# A nanobody against UPF0235 protein IRI77_36870

Our target was the UPF0235 protein IRI77_36870 from Bryobacterales.

Target sequence: MDLDALRNSLKTDGRLALQIRVIPKSPKTQWAGELGDGSLKVKLAAVPEKGKANEELIRFLAGEFGVRRQQVEIVAGATNPHKQVRIIA

Starting nanobody, numbered sequentially: QVQLQESGGGLVQPGGSLRLSCAASGFTVSRYAMGWFRQAPGKEREFVAASSRNGSSTNYADSVKGRFTISTDNAKNTVYLQMNSLNSGDTAVYYCAAVNFYGLPGGTERIFDYWGQGTQVTVSS

Computed backbone of the complex, before any changes:
Amino acid sequence: MDLDALRNSLKTDGRLALQIRVIPKSPKTQWAGELGDGSLKVKLAAVPEKGKANEELIRFLAGEFGVRRQQVEIVAGATNPHKQVRIIA
Amino acid sequence: QVQLQESGGGLVQPGGSLRLSCAASGFTVSRYAMGWFRQAPGKEREFVAASSRNGSSTNYADSVKGRFTISTDNAKNTVYLQMNSLNSGDTAVYYCAAVNFYGLPGGTERIFDYWGQGTQVTVSS
Repeated sequence: MDLDALRNSLKTDGRLALQIRVIPKSPKTQWAGELGDGSLKVKLAAVPEKGKANEELIRFLAGEFGVRRQQVEIVAGATNPHKQVRIIA
Repeated sequence: QVQLQESGGGLVQPGGSLRLSCAASGFTVSRYAMGWFRQAPGKEREFVAASSRNGSSTNYADSVKGRFTISTDNAKNTVYLQMNSLNSGDTAVYYCAAVNFYGLPGGTERIFDYWGQGTQVTVSS
């Protein structure tokens, strides 16, 4: 997984959307690799309550892309481990 | 500036075939996820097909699976929808859509940022 390429893509286009597969109940929130279709896996240090997992994901992505939390939106899959996320620079 | 222009629509008999084209400018189609949607009269716009960036994975609505194929020609910066075994239920305006997306878009049109103006496909006896 090439995080710098993702950051450059966001900078160049001003927007970026990601398919995220979340893995909850992990010791540390971190990237966990890439799937063949370009989807990204994220381990979440969050309890299984879905609101808390979404908050942790938004926090993590905001930090990784250097944006504020309100610049990160879960567009689909809020109650599903397969989430579609939009980031606006 | 991103632009999408569909073409290739027209009148076709049931059982016939048609290939739609979507010429893109302002971005490289291989670096974007691409999709096709359609809207029949009096209905909401519905998902037809999508491809991930580089065309590595594809997704189709159940109603078109096995009959329609999405593909790309990177040299022409163009996305295609090959439509076979057409029936009256396929009559609609077809829209090309694009997004800077890492993954395979599902049927959620809200994720797509850029849209063409549409091309009419009419299936009639």

Every structure and binding change you will meet here was predicted by computation, and none was observed experimentally.

## 1. Y32→Q and F101→V

After Y32→Q in CDR1 and F101→V in CDR3, the binder showed a large predicted loss in affinity. Its Y32 had hydrogen-bonded to target D13, and its F101 had rested against target A17, L18, Q19 and Q84. Smaller side chains may have fallen short, but without a reliable pose we could blame neither substitution individually.

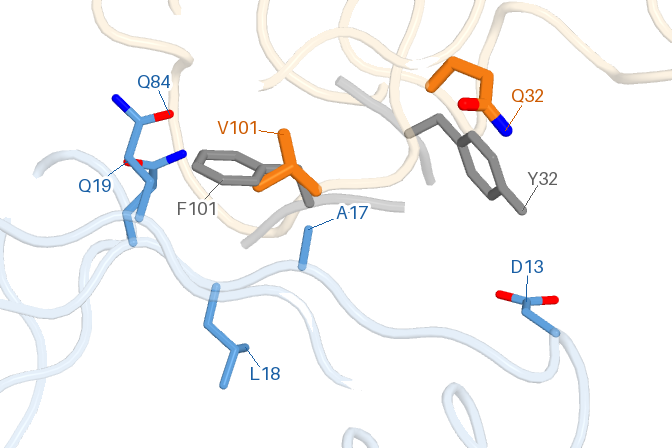
Y32→Q and F101→V near target D13, A17, L18, Q19 and Q84, with old side chains gray, new ones orange and target residues blue. Throughout, dashed lines are the polar contacts of just the one model drawn; only those that persist from model to model count as bonds in the text.

## 2. R110→H and Y114→W

R110→H and Y114→W, placed in CDR3 of the parent sequence, shifted predicted binding very unfavorably. Arginine had formed a salt bridge with target E73, packed against V75 and hydrogen-bonded to its backbone. Histidine, shorter and mostly neutral, kept only the backbone bond to target R86. W114 leaned more firmly on target R15, apparently too little to compensate.

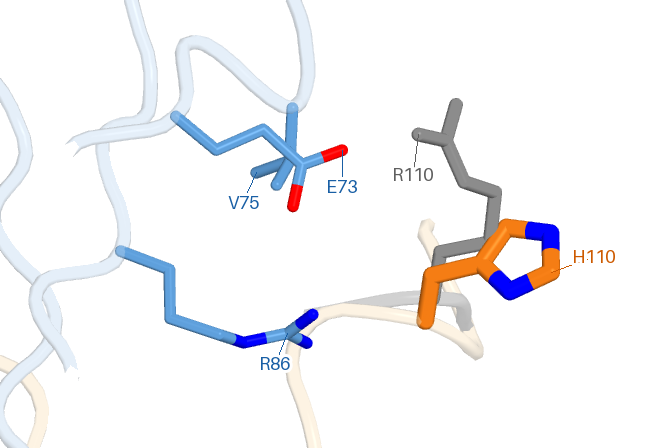
R110→H with target E73, V75 and R86.

## 3. Y32→R

Relative to the parent sequence, Y32→R made the predicted interaction weaker. The hydrogen bond to target D13 became a salt bridge, and binder N100 gained packing there. Why would that hurt? The contacts did not say, though a flexible, charged side chain can cost more to immobilize and desolvate than it repays.

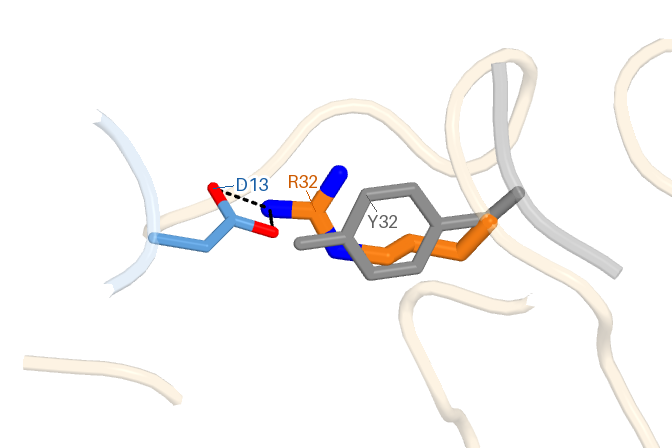
Y32→R with target D13.

## 4. N100→Q and R110→H

With N100→Q and R110→H in CDR3, predicted affinity fell far below the parent's. Binder N100 had hydrogen-bonded to target S9, D13 and the R15 backbone, while its own backbone paired with A17. Glutamine's extra length might have upset that geometry, but no trustworthy pose emerged, and R110→H was already suspect.

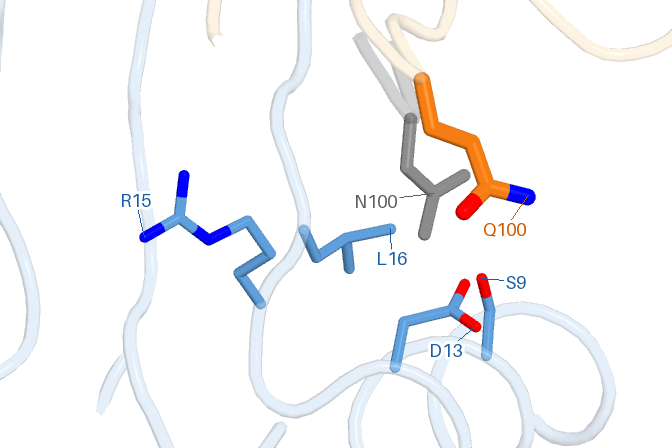
N100→Q with target S9, D13, R15 and L16.

## 5. S52→R and G103→Y

S52→R in CDR2 and G103→Y in CDR3 moved modelled binding sharply for the worse. R52, like the serine, only skimmed the target's loop around D37. Y103 went further than glycine, packing against target Q19, D37 and G38 and hydrogen-bonding to D37. But binder Y102 lost target L18 and its backbone bond to Q19, and binder R110 lost its V75 packing. The added bulk may have displaced CDR3.

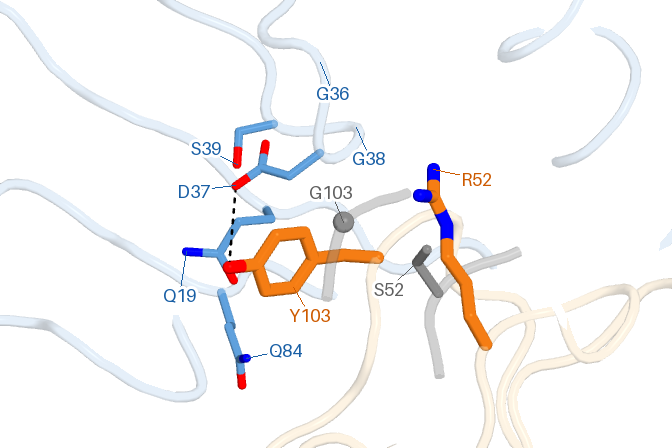
S52→R and G103→Y with target Q19, G36, D37, G38, S39 and Q84.

## 6. Y32→I and L104→I

Against the parent, Y32→I and L104→I in CDR3 made the computed interaction much weaker. I32 had no way to hydrogen-bond to target D13 and kept no lasting contact. I104 gained a backbone bond to target Q19, which leucine had merely grazed, but binder N100 lost its bond to the target's R15 backbone, and binder R110 its V75 packing. We could not separate the substitutions' effects.

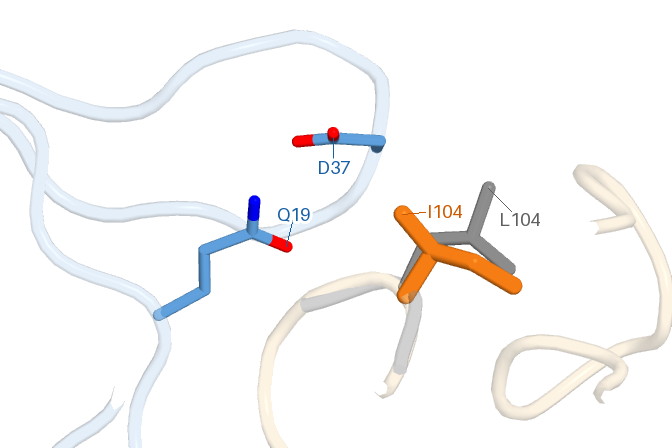
L104→I with target Q19 and D37.

## 7. L104→Y

After L104→Y, the binder showed a predicted gain in affinity, and this variant became the parent sequence. Both leucine and tyrosine only brushed target Q19, D37 and Q84, so the contacts left the gain unexplained.

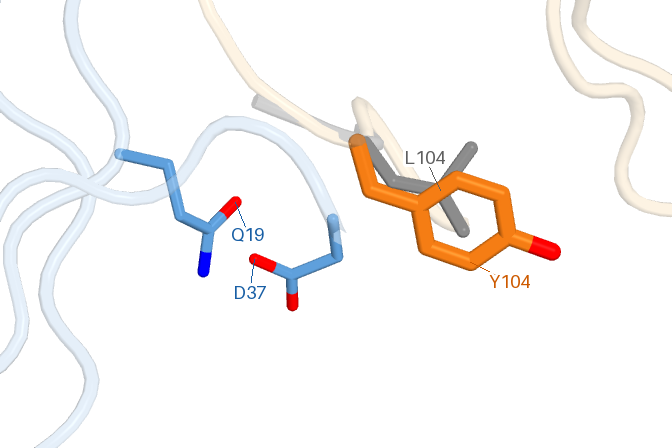
L104→Y with target Q19 and D37.

## 8. G103→S

G103→S, placed in the parent, shifted predicted binding strongly in the unfavorable direction. Serine packed against target G38, which glycine had hardly reached, and the neighboring aromatics found new contacts. However, binder Y32 lost its bond to target D13, and binder N100 its bonds to the R15 and A17 backbones. Since even a small side chain did this, the loop probably needed glycine's compactness or backbone freedom.

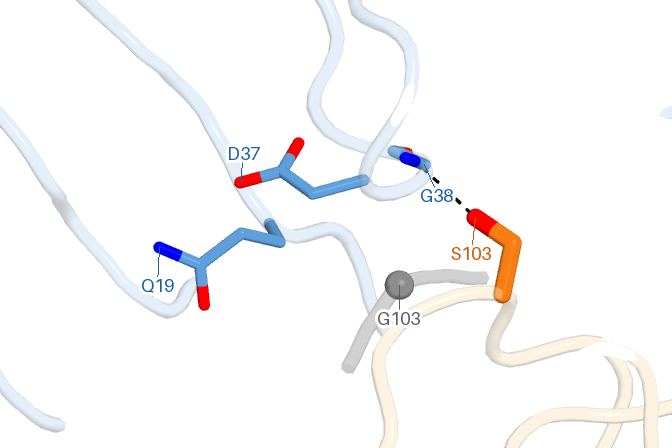
G103→S with target Q19, D37 and G38.

## 9. N100→V and F112→W

Relative to the parent, N100→V and F112→W in CDR3 made the predicted interaction far weaker. Valine touched target D13 and kept the backbone pairing with A17, but could not supply asparagine's side-chain hydrogen bonds. W112 lost phenylalanine's faint contact with target R86, and binder R110 let go of target V75. Binder Y102 gained a bond to target S9, seemingly a poor exchange.

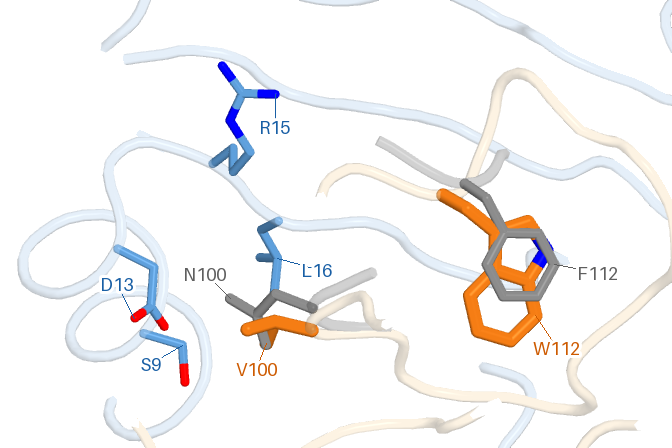
N100→V and F112→W with target S9, D13, R15 and L16.

## 10. N100→F and Y102→L

With N100→F and Y102→L in CDR3, expected affinity dropped steeply. Binder Y102 had lain against target L6, S9, L16 and L18, its backbone bonded to A17 and Q19. Removing that ring while putting a greasy one in asparagine's polar site plausibly hurt, but there was no dependable pose to inspect.

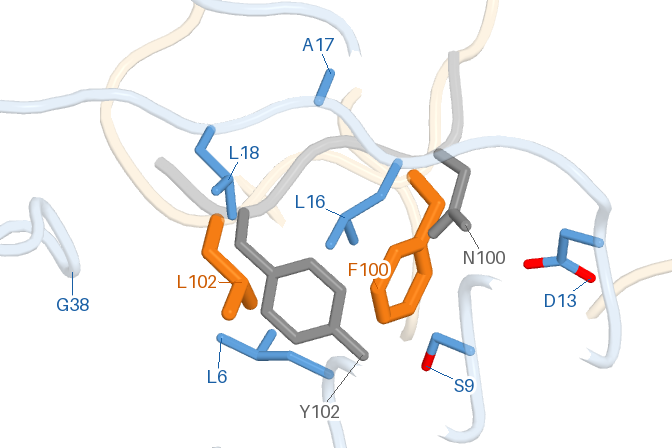
N100→F and Y102→L with target L6, S9, D13, L16, A17, L18 and G38.

## 11. F101→M and Y102→W

F101→M and Y102→W together shifted predicted binding favorably, and both were carried forward. Methionine still covered target A17, Q19 and Q84, while tryptophan kept L6, S9, L16 and the backbone pairing. Both gave up target L18, and binder N100 gained packing against target D13. Perhaps a flexible chain beside a broader ring fitted better, though neither could claim the credit alone.

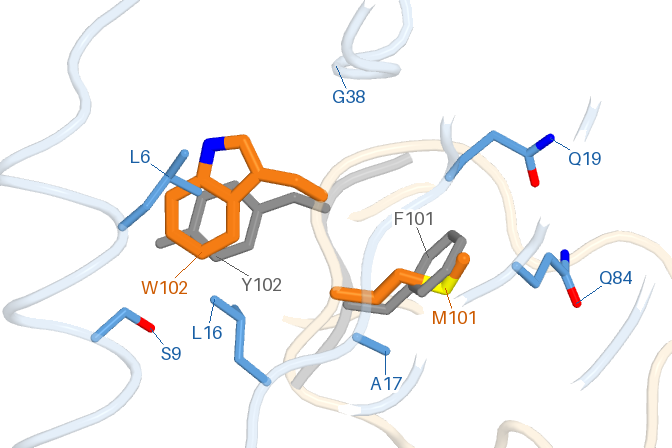
F101→M and Y102→W with target L6, S9, L16, A17, Q19, G38 and Q84.

## 12. N54→G

Relative to the parent, N54→G in CDR2 made the modelled interaction neither stronger nor weaker. Neither residue held a sustained contact with the target, and we kept asparagine.

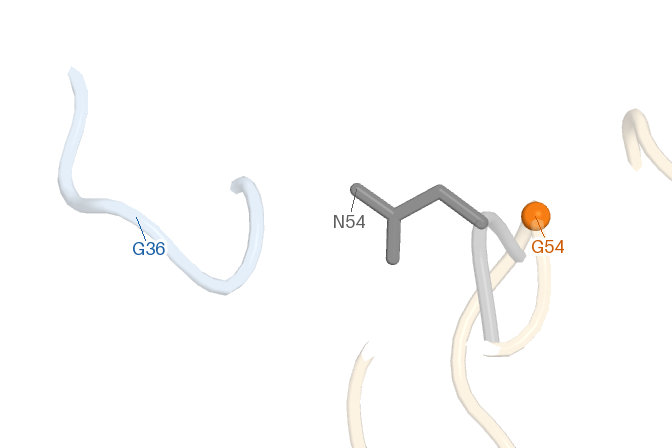
N54→G with target G36.

## 13. S56→W and Y104→W

After S56→W in CDR2 and Y104→W, predicted affinity was roughly level with the parent's, and neither was retained. Serine had grazed target G36 and D37, and W56 grazed only G36. Binder Y104 by now had a backbone bond to target Q84, which W104 preserved, as a backbone contact need not depend on the ring.

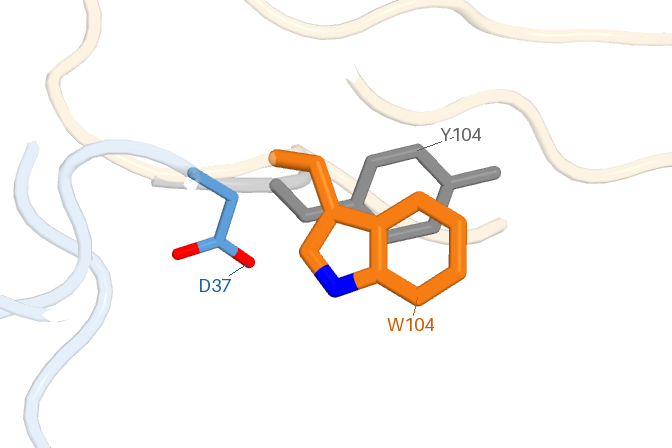
Y104→W with target D37.

## 14. W102→F and Y104→L

W102→F and Y104→L, placed in the parent, moved predicted binding favorably, and both were kept. Phenylalanine gave up target S9 but regained L18, alongside L6 and L16, a sensible match of nonpolar ring to leucines. L104 traded the backbone bond to target Q84 for one to Q19 and packed against D37, as did binder S57. Binder G106 took over from P105 in bonding to Q84. Notice that this reversed the earlier L104→Y, so the preference there may have depended on its neighbors.

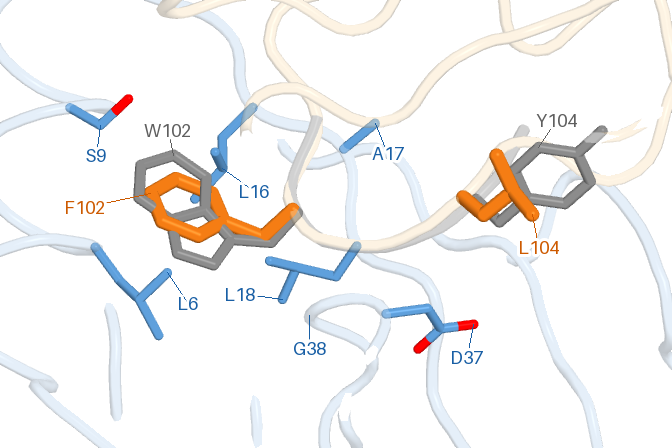
W102→F and Y104→L with target L6, S9, L16, A17, L18, D37 and G38.

## 15. R53→G

Against the parent, R53→G in CDR2 made the computed interaction much weaker. Neither residue consistently touched the target, yet binder F102 moved from target L16 and L18 to E34 and L40, and binder L104 lost its bond to Q19. Arginine may have been supporting the loops indirectly.

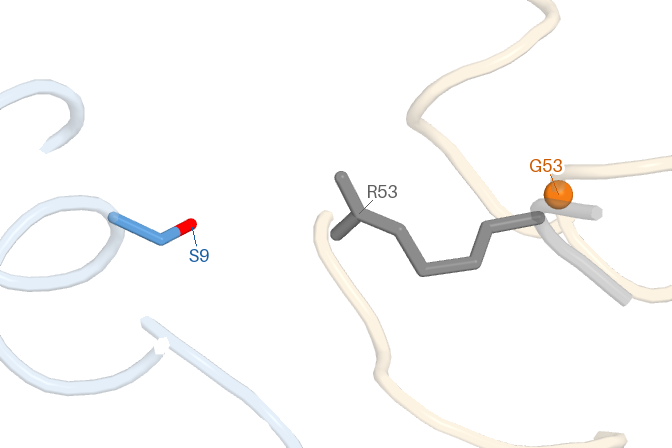
R53→G with target S9.

## 16. P105→N

With P105→N in CDR3, predicted affinity about matched the parent's, and proline stayed. Asparagine hydrogen-bonded to target Q84, where proline had made only glancing contact. Meanwhile, binder L104 and G106 lost their backbone bonds to target Q19 and Q84, so the changes apparently cancelled.

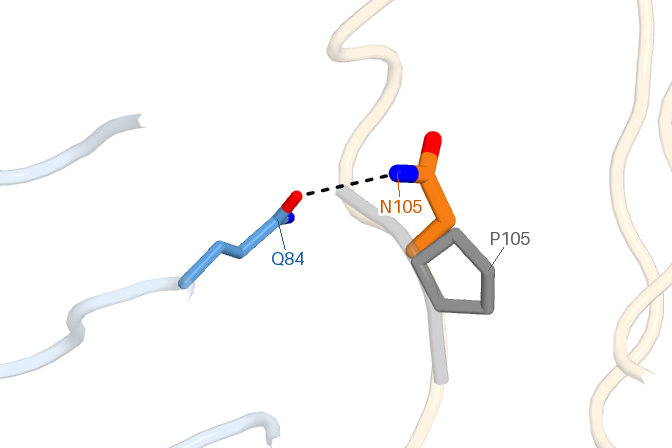
P105→N with target Q84.

## What the predictions favored

The best design came from variant 14: QVQLQESGGGLVQPGGSLRLSCAASGFTVSRYAMGWFRQAPGKEREFVAASSRNGSSTNYADSVKGRFTISTDNAKNTVYLQMNSLNSGDTAVYYCAAVNMFGLPGGTERIFDYWGQGTQVTVSS

It differed from the start only by F101→M and Y102→F, yet was predicted to bind far better, with a confidently modelled interface.

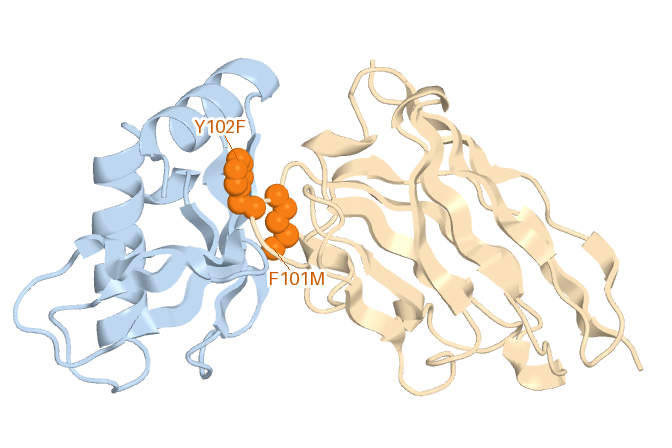
The final complex, with the target pale blue, the binder pale orange and side chains differing from the start as orange spheres.

So what did this target want? The predictions favored a CDR3 whose backbone at 100 and 102 paired with the target's strand at A17 and Q19. They favored asparagine at 100 and tyrosine at 32 for hydrogen bonds around target D13, methionine at 101 across A17, Q19 and Q84, and an aromatic ring at 102 against the target's leucines. Binder R110 supplied a long, positive side chain for target E73 and V75. Nonpolar I111 covered target A17, V75 and Q84, and acidic D113 paired with target R15 and R86, although neither binder position was varied.

Binder positions 54, 56, 104 and 105 looked more forgiving. The predictions argued against adding a side chain at G103, stripping R53, or replacing Y32 with arginine. Replacing N100 or R110 also looked risky, though each was only tried alongside another substitution. Above all, new contacts tended not to pay when they came at the expense of CDR3's existing hold.